# A minibinder on an ACB domain, edit by edit

Let's begin with the surface our binder covered. The target was an ACB domain-containing protein, and the patch combined helices with a loop, setting aromatic rings among charged side chains.

The target's sequence: MVSAEFTAKADAVQNLTTKPSDDELLKLYGLYKQATVGDVNTDRPSAFDFKGKYKWDAWKALEGKSQEDAEAEYIEFASSLIEKYN

The starting design, a helical minibinder of 91 residues: NNAMDFERLRQEILRGMVVLRGGMEYLARLIVEKGSPKFVQMVLDDLREAYEELKRMVAEAKTVEEMEEAYRLYQNMREVLRDAVEKVKAQ

Structure prediction before any mutation:
Amino acid sequence: MVSAEFTAKADAVQNLTTKPSDDELLKLYGLYKQATVGDVNTDRPSAFDFKGKYKWDAWKALEGKSQEDAEAEYIEFASSLIEKYN
Amino acid sequence: NNAMDFERLRQEILRGMVVLRGGMEYLARLIVEKGSPKFVQMVLDDLREAYEELKRMVAEAKTVEEMEEAYRLYQNMREVLRDAVEKVKAQ
């Protein structure tokens, strides 16, 4: 179960005045999924679903990372993005 | 689902594939000239793989429905390529 701080950071990054880069958004997505779900538990999307597979690959790359570690990393990374783009 | 719709889609995809190939070459040159994030380089590699699959789909399609599947891939590739080129040019 993720913390109130995690949820607050997730909400804050959605409201940033400047959009983060694609690489930053994919990192946020992967950490979010690893923290809330754990290891990837779906099949990789079709090679023709470009956005879906890039998101899935970002999540898959974190396979093996504990939910607690992913939460901590998410909070840290999201905080850095809020500082950078706020 | 008639022969005219099948052949119309096929010809549209084949003409579009020429433009796609040229666009991918242009993107490759832009990446060398301007540099790019690793994400854009990955997109170009994926487009090249998808291009080969599109060729197979067009060659093997027997029904208008199968050609429509190829057309959807073609359209997705066009959009993805345009977005990638715009990102490199905006750097």
């Amino acid at each position: 179960m993720v913390s109130a701080e995690f949820t607050a950071k997730a909400d804050a990054v959605q409201n940033l005045t400047t959009k983060p880069s694609d690489d930053e958004l994919l990192k946020l997505y992967g950490l979010y999924k690893q923290a809330t779900v754990g290891d990837v538990n779906t099949d990789r999307p079709s090679a023709f679903d470009f956005k879906g597979k890039y998101k899935w690959d970002a999540w898959k790359a974190l396979e093996g990372k504990s939910q607690e570690d992913a939460e901590a990393e998410y909070i840290e990374f999201a905080s850095s993005l809020i500082e950078k783009y706020n | 689902n008639n022969a005219m719709d099948f052949e119309r889609l096929r010809q549209e995809i084949l003409r579009g594939m020429v433009v796609l190939r040229g666009g991918m070459e242009y993107l490759a040159r832009l990446i060398v000239e301007k540099g790019s994030p690793k994400f854009v380089q990955m997109v170009l590699d994926d487009l090249r793989e998808a291009y080969e699959e599109l060729k197979r789909m067009v060659a093997e399609a027997k029904t208008v429905e199968e050609m429509e599947e190829a057309y959807r891939l073609y359209q997705n590739m066009r959009e993805v390529l345009r977005d990638a080129v715009e990102k490199v040019k905006a750097q």

Every structure and effect on binding here was computed rather than measured, so take each as a presumably reasonable guess. Each candidate was compared with the best design so far, which I'll call the template.

## Glutamate 53 to methionine, methionine 77 to isoleucine

The first candidate changed glutamate 53 to methionine in helix 2 and methionine 77 to isoleucine in helix 3, and predicted affinity fell. The original residues had rested against the target's Phe48 and Phe50, respectively. The candidate could not be placed reliably, and neither edit could be blamed alone.

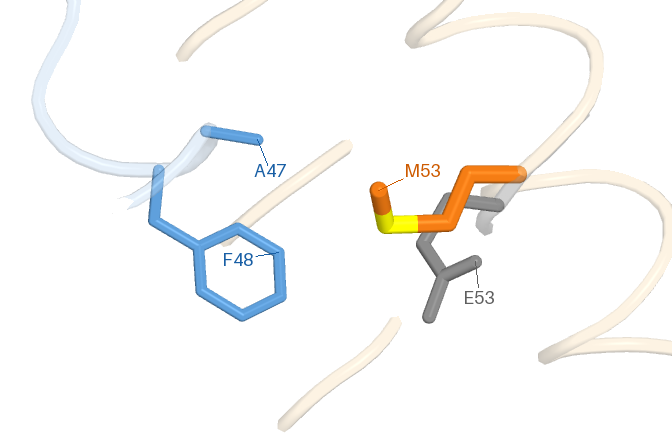
Glutamate 53 to methionine, with the old side chain gray, the new one orange, and target Ala47 and Phe48 blue. Throughout, dashed lines are the polar contacts of just the one model drawn; a bond that most other predictions lack is treated as absent in the text.

## Phenylalanine 39 to tryptophan

Changing phenylalanine 39 to tryptophan, in helix 2, lowered predicted affinity. The phenyl ring had nestled among the target's Asp22, Leu26 and Tyr54. Perhaps the larger ring did not fit, though its position remained uncertain.

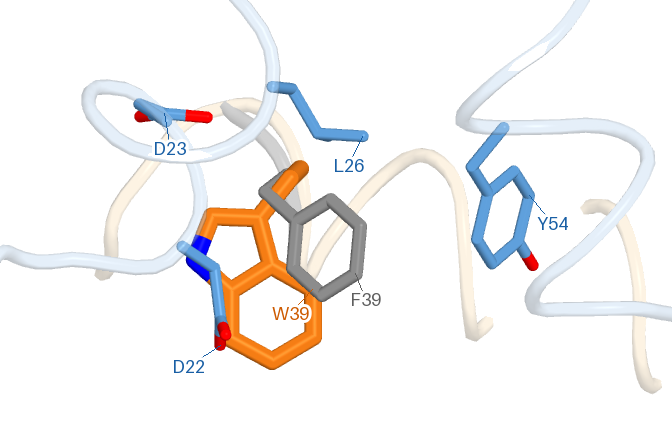
Phenylalanine 39 to tryptophan, laid onto the template's pose, with target Asp22, Asp23, Leu26 and Tyr54.

## Aspartate 46 to tryptophan

Further along that helix came aspartate 46 to tryptophan, and predicted affinity fell. Aspartate had touched the target's Phe50, formed a salt bridge with its Lys53 and hydrogen-bonded to its Tyr54. No dependable arrangement emerged for tryptophan, so crowding was only a possible explanation.

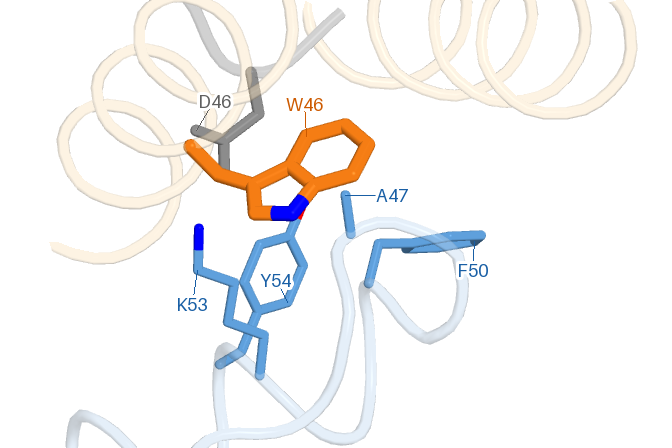
Aspartate 46 to tryptophan, with target Ala47, Phe50, Lys53 and Tyr54.

## Glutamate 53 to tyrosine, methionine 57 to valine

Pairing glutamate 53 to tyrosine with methionine 57 to valine left predicted affinity about level, and the template stayed. Both original helix 2 residues had leaned on the target's Phe48. The new geometry was too uncertain to say what replaced those contacts.

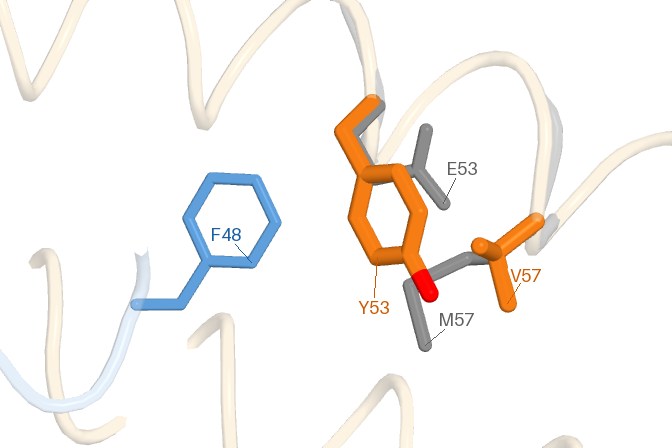
Glutamate 53 to tyrosine and methionine 57 to valine, beside target Phe48.

## Glutamate 53 to isoleucine

With glutamate 53 to isoleucine alone, predicted affinity fell. You might have expected a hydrophobic residue to suit the target's Phe48, but an aromatic neighbour was apparently not enough. Without a trustworthy model of this complex, the cause stayed open.

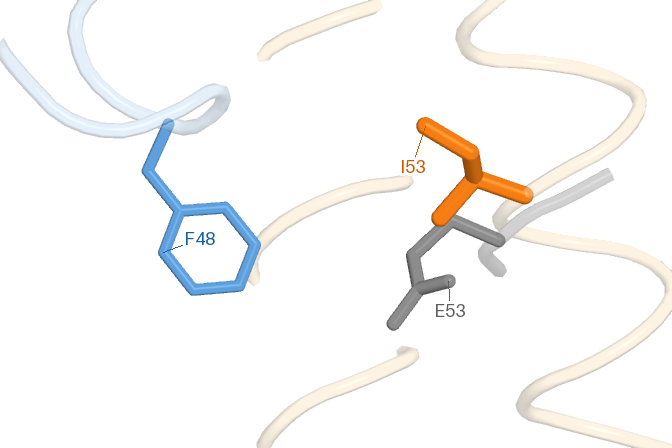
Glutamate 53 to isoleucine, beside target Phe48.

## Leucine 73 to asparagine

Over in helix 3, the next edit was leucine 73 to asparagine. Predicted affinity rose sharply, and this candidate became the template.

Both side chains lay against the target's Phe48, and the contacts changed elsewhere. Binder Phe39 gained a backbone hydrogen bond with target Asp23. Binder Asp46 gained a salt bridge to the target's Arg44, lost the hydrogen bond to its Tyr54 and came near its negatively charged Asp57. Binder Met42 eased away from that same tyrosine. The smaller, polar residue may have let the whole binder settle differently.

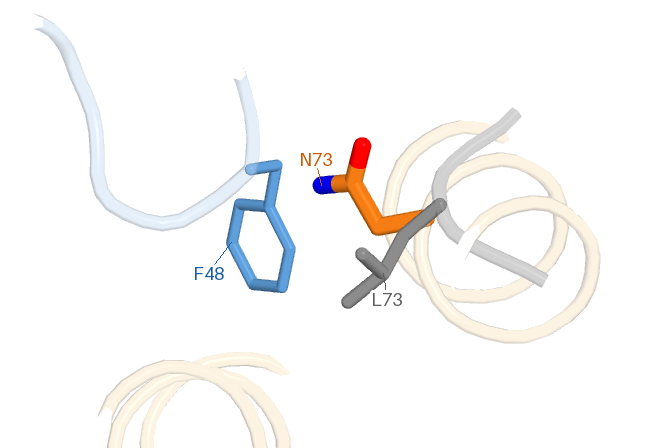
Leucine 73 to asparagine, beside target Phe48.

## Methionine 42 to isoleucine

Changing methionine 42 to isoleucine, in helix 2, made little difference to predicted affinity, so the template stood. Methionine had only grazed the target's Leu26, Tyr54 and Asp57. The branched isoleucine sat against that tyrosine, but the added packing brought no evident benefit.

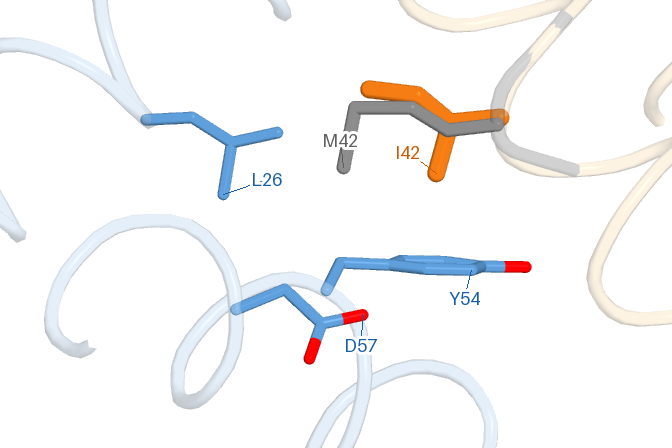
Methionine 42 to isoleucine, with target Leu26, Tyr54 and Asp57.

## Asparagine 76 to threonine

After asparagine 76 to threonine, in helix 3, predicted affinity held steady, and the edit was not kept. A hydrogen bond to the backbone of target Phe48 gave way to contact with target Phe50, while binder Met42 settled onto target Tyr54. The loss and gains may have cancelled.

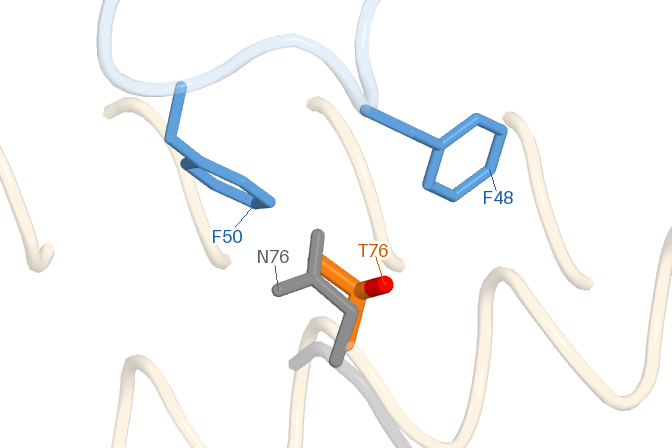
Asparagine 76 to threonine, with target Phe48 and Phe50.

## Methionine 42 to isoleucine, valine 43 to glutamine

Next, methionine 42 to isoleucine returned alongside valine 43 to glutamine. Predicted affinity rose, and both edits entered the template.

Isoleucine again met the target's Tyr54, while glutamine only brushed that ring, where valine had pressed against it. Binder Glu49 also picked up contact with target Ala47. Since isoleucine alone had been neutral, glutamine seemed necessary for the gain, whether by itself or through the pairing.

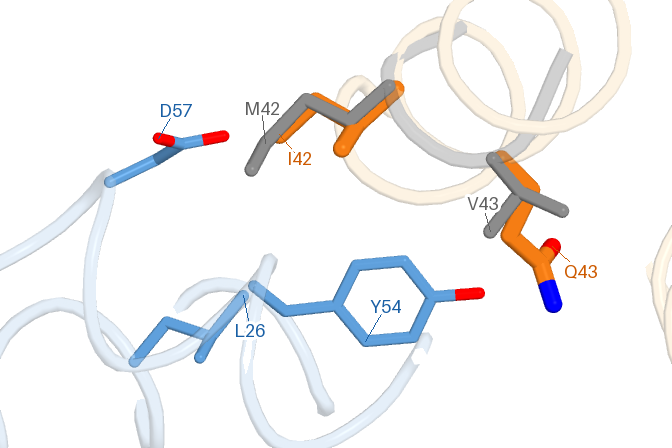
Methionine 42 to isoleucine and valine 43 to glutamine, with target Leu26, Tyr54 and Asp57.

## Glutamate 49 to leucine

The helix 2 edit glutamate 49 to leucine sent predicted affinity steeply down. Glutamate had formed salt bridges with the target's Arg44 and Lys53 and touched its Ala47; leucine found no lasting partner. Backbone hydrogen bonds also vanished between binder Lys38 and Phe39 and target Asp23, and between binder Asp46 and target Lys53. The negative charge probably helped anchor the whole helix.

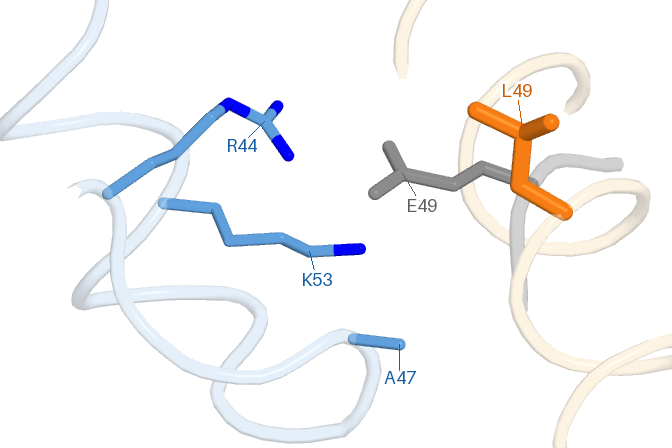
Glutamate 49 to leucine, with target Arg44, Ala47 and Lys53.

## Aspartate 46 to serine

With aspartate 46 to serine, predicted affinity rose, giving us a new template. Serine gave up the salt bridge to target Arg44 and the contact with target Tyr54. It still touched target Phe50, and kept the backbone hydrogen bond with target Lys53 while adding a side-chain one. Binder Asn76 also reached target Phe50.

Why might losing a salt bridge be affordable? Aspartate had sat near the target's Asp57, so a small neutral residue plausibly relieved repulsion, crowding or both.

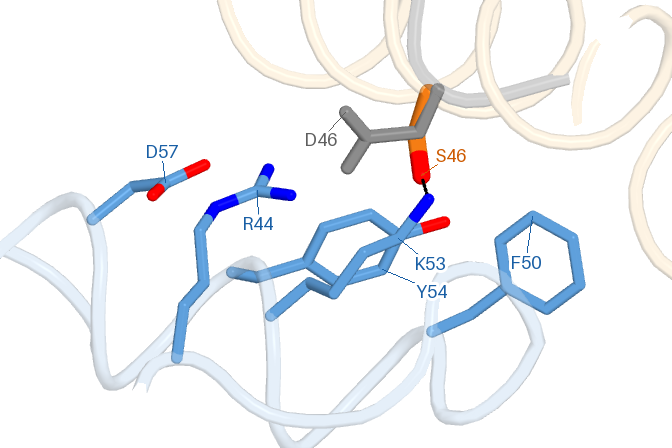
Aspartate 46 to serine, with target Arg44, Phe50, Lys53, Tyr54 and Asp57.

## Valine 19 to lysine

In helix 1, valine 19 to lysine left predicted affinity essentially unchanged and was not carried forward. Neither residue made sustained contact with the target, which probably explained the indifference to a new charge.

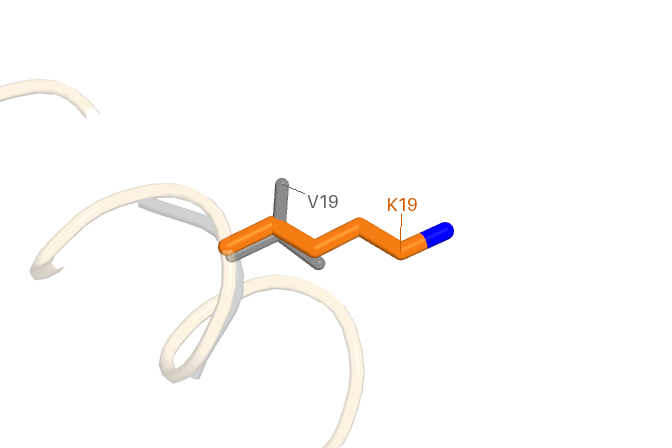
Valine 19 to lysine, with no target residue near enough to draw.

## Glutamine 43 to phenylalanine

Then came glutamine 43 to phenylalanine, and predicted affinity fell a long way. Where glutamine had skimmed the target's Tyr54, the ring engaged both that residue and target Phe50. However, binder Glu49 lost target Ala47, and binder Asn76 lost target Phe50. The bulky ring may have won local contact at the expense of the wider fit.

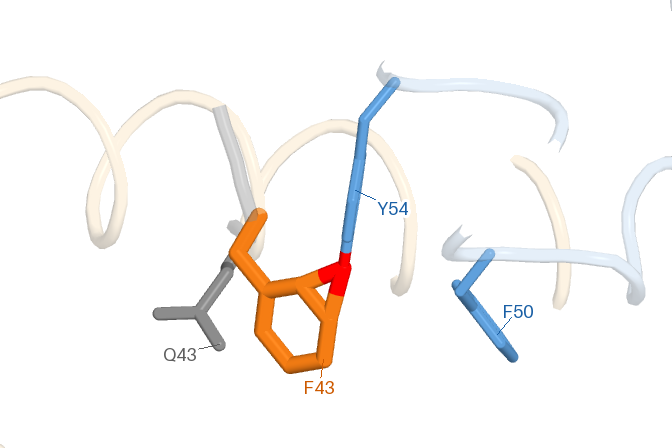
Glutamine 43 to phenylalanine, with target Phe50 and Tyr54.

## Phenylalanine 39 to lysine, asparagine 76 to arginine

Together, phenylalanine 39 to lysine and asparagine 76 to arginine lowered predicted affinity. Lysine gained a salt bridge to the target's Asp22 but lost touch with its Leu26. Arginine stayed against the target's Phe50 but lacked the hydrogen bond to its Phe48 backbone. Binder Glu49 also left target Ala47. Either edit could have been responsible.

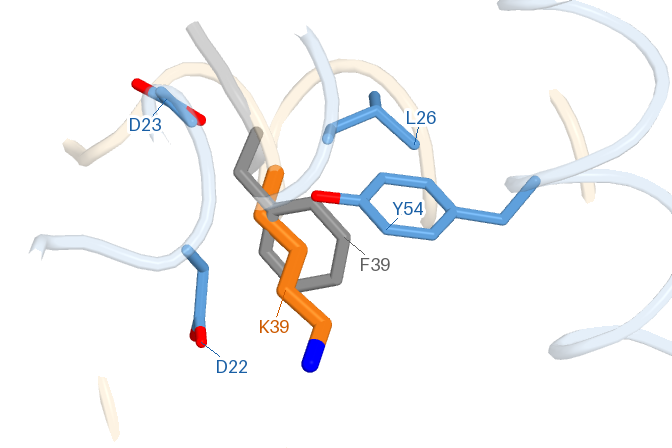
Phenylalanine 39 to lysine, with target Asp22, Asp23, Leu26 and Tyr54.

## Phenylalanine 39 to valine, valine 80 to methionine

Combining phenylalanine 39 to valine with valine 80 to methionine, in helix 3, produced a large fall in predicted affinity. The short Val39 no longer reached the target's Leu26 or Tyr54, Met80 preserved the contact with target Phe50, and binder Glu49 again lost target Ala47. The missing ring was a plausible cause, although methionine's bulk could also have mattered.

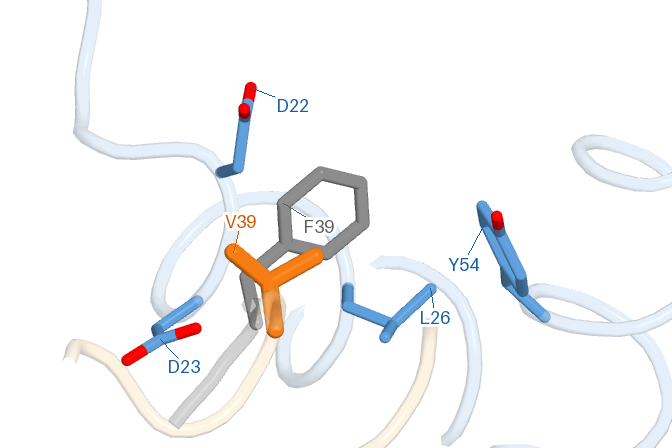
Phenylalanine 39 to valine, with target Asp22, Asp23, Leu26 and Tyr54.

## Serine 46 to alanine

With serine 46 to alanine, predicted affinity hardly moved, and serine stayed. Alanine retained the contact with target Phe50 and the backbone hydrogen bond with target Lys53, losing only the hydroxyl's bond. That suggested small size and neutrality mattered more than the hydroxyl.

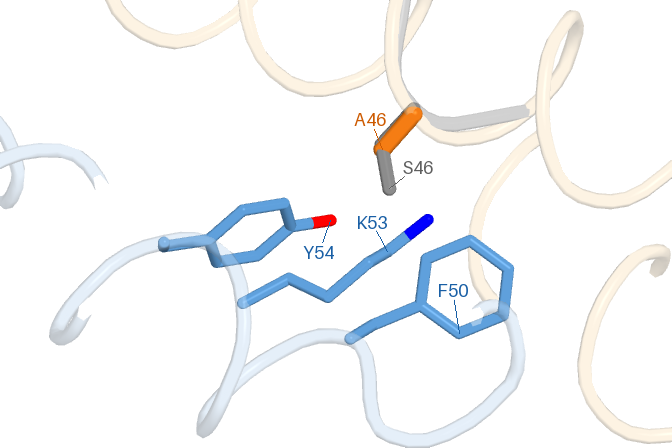
Serine 46 to alanine, with target Phe50, Lys53 and Tyr54.

## What this target wanted from a binder

The best candidate combined leucine 73 to asparagine, methionine 42 to isoleucine, valine 43 to glutamine and aspartate 46 to serine. Its interface was modelled with confidence, and its predicted affinity stood far above the starting design's.

Its sequence: NNAMDFERLRQEILRGMVVLRGGMEYLARLIVEKGSPKFVQIQLDSLREAYEELKRMVAEAKTVEEMEEAYRNYQNMREVLRDAVEKVKAQ

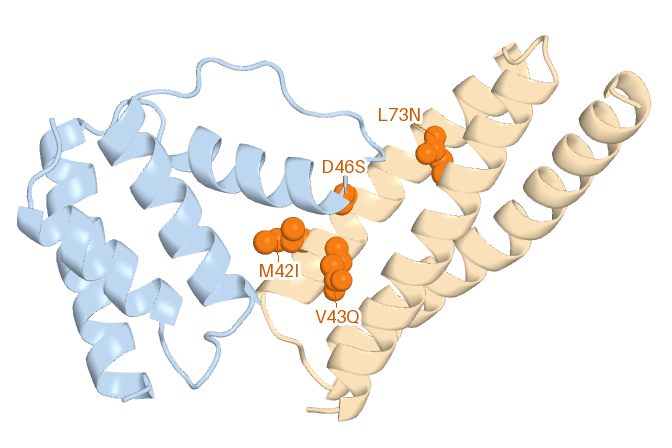
The final complex, with the target pale blue, the binder pale orange and side chains differing from the start as orange spheres.

So what should you take home? The predictions favored a binder that surrounded the target's Phe48 and Phe50 with largely nonpolar side chains, here Leu47, Ala50, Leu54, Met57, Met77 and Val80, joined by the polar Glu53, Asn73 and Asn76. At binder position 73, they strongly preferred asparagine to leucine.

Along the binder's helix 2, they favored phenylalanine at 39, reaching the target's Leu26 and Tyr54, and isoleucine at 42 paired with glutamine at 43. They preferred a small neutral residue at 46, and glutamate at 49 to meet the target's Arg44 and Lys53.

They disfavored tryptophan at binder positions 39 and 46, phenylalanine at 43, leucine at 49 and isoleucine at 53. On this surface, the predictions rewarded well-placed charge and a suitable size more than extra hydrophobic bulk.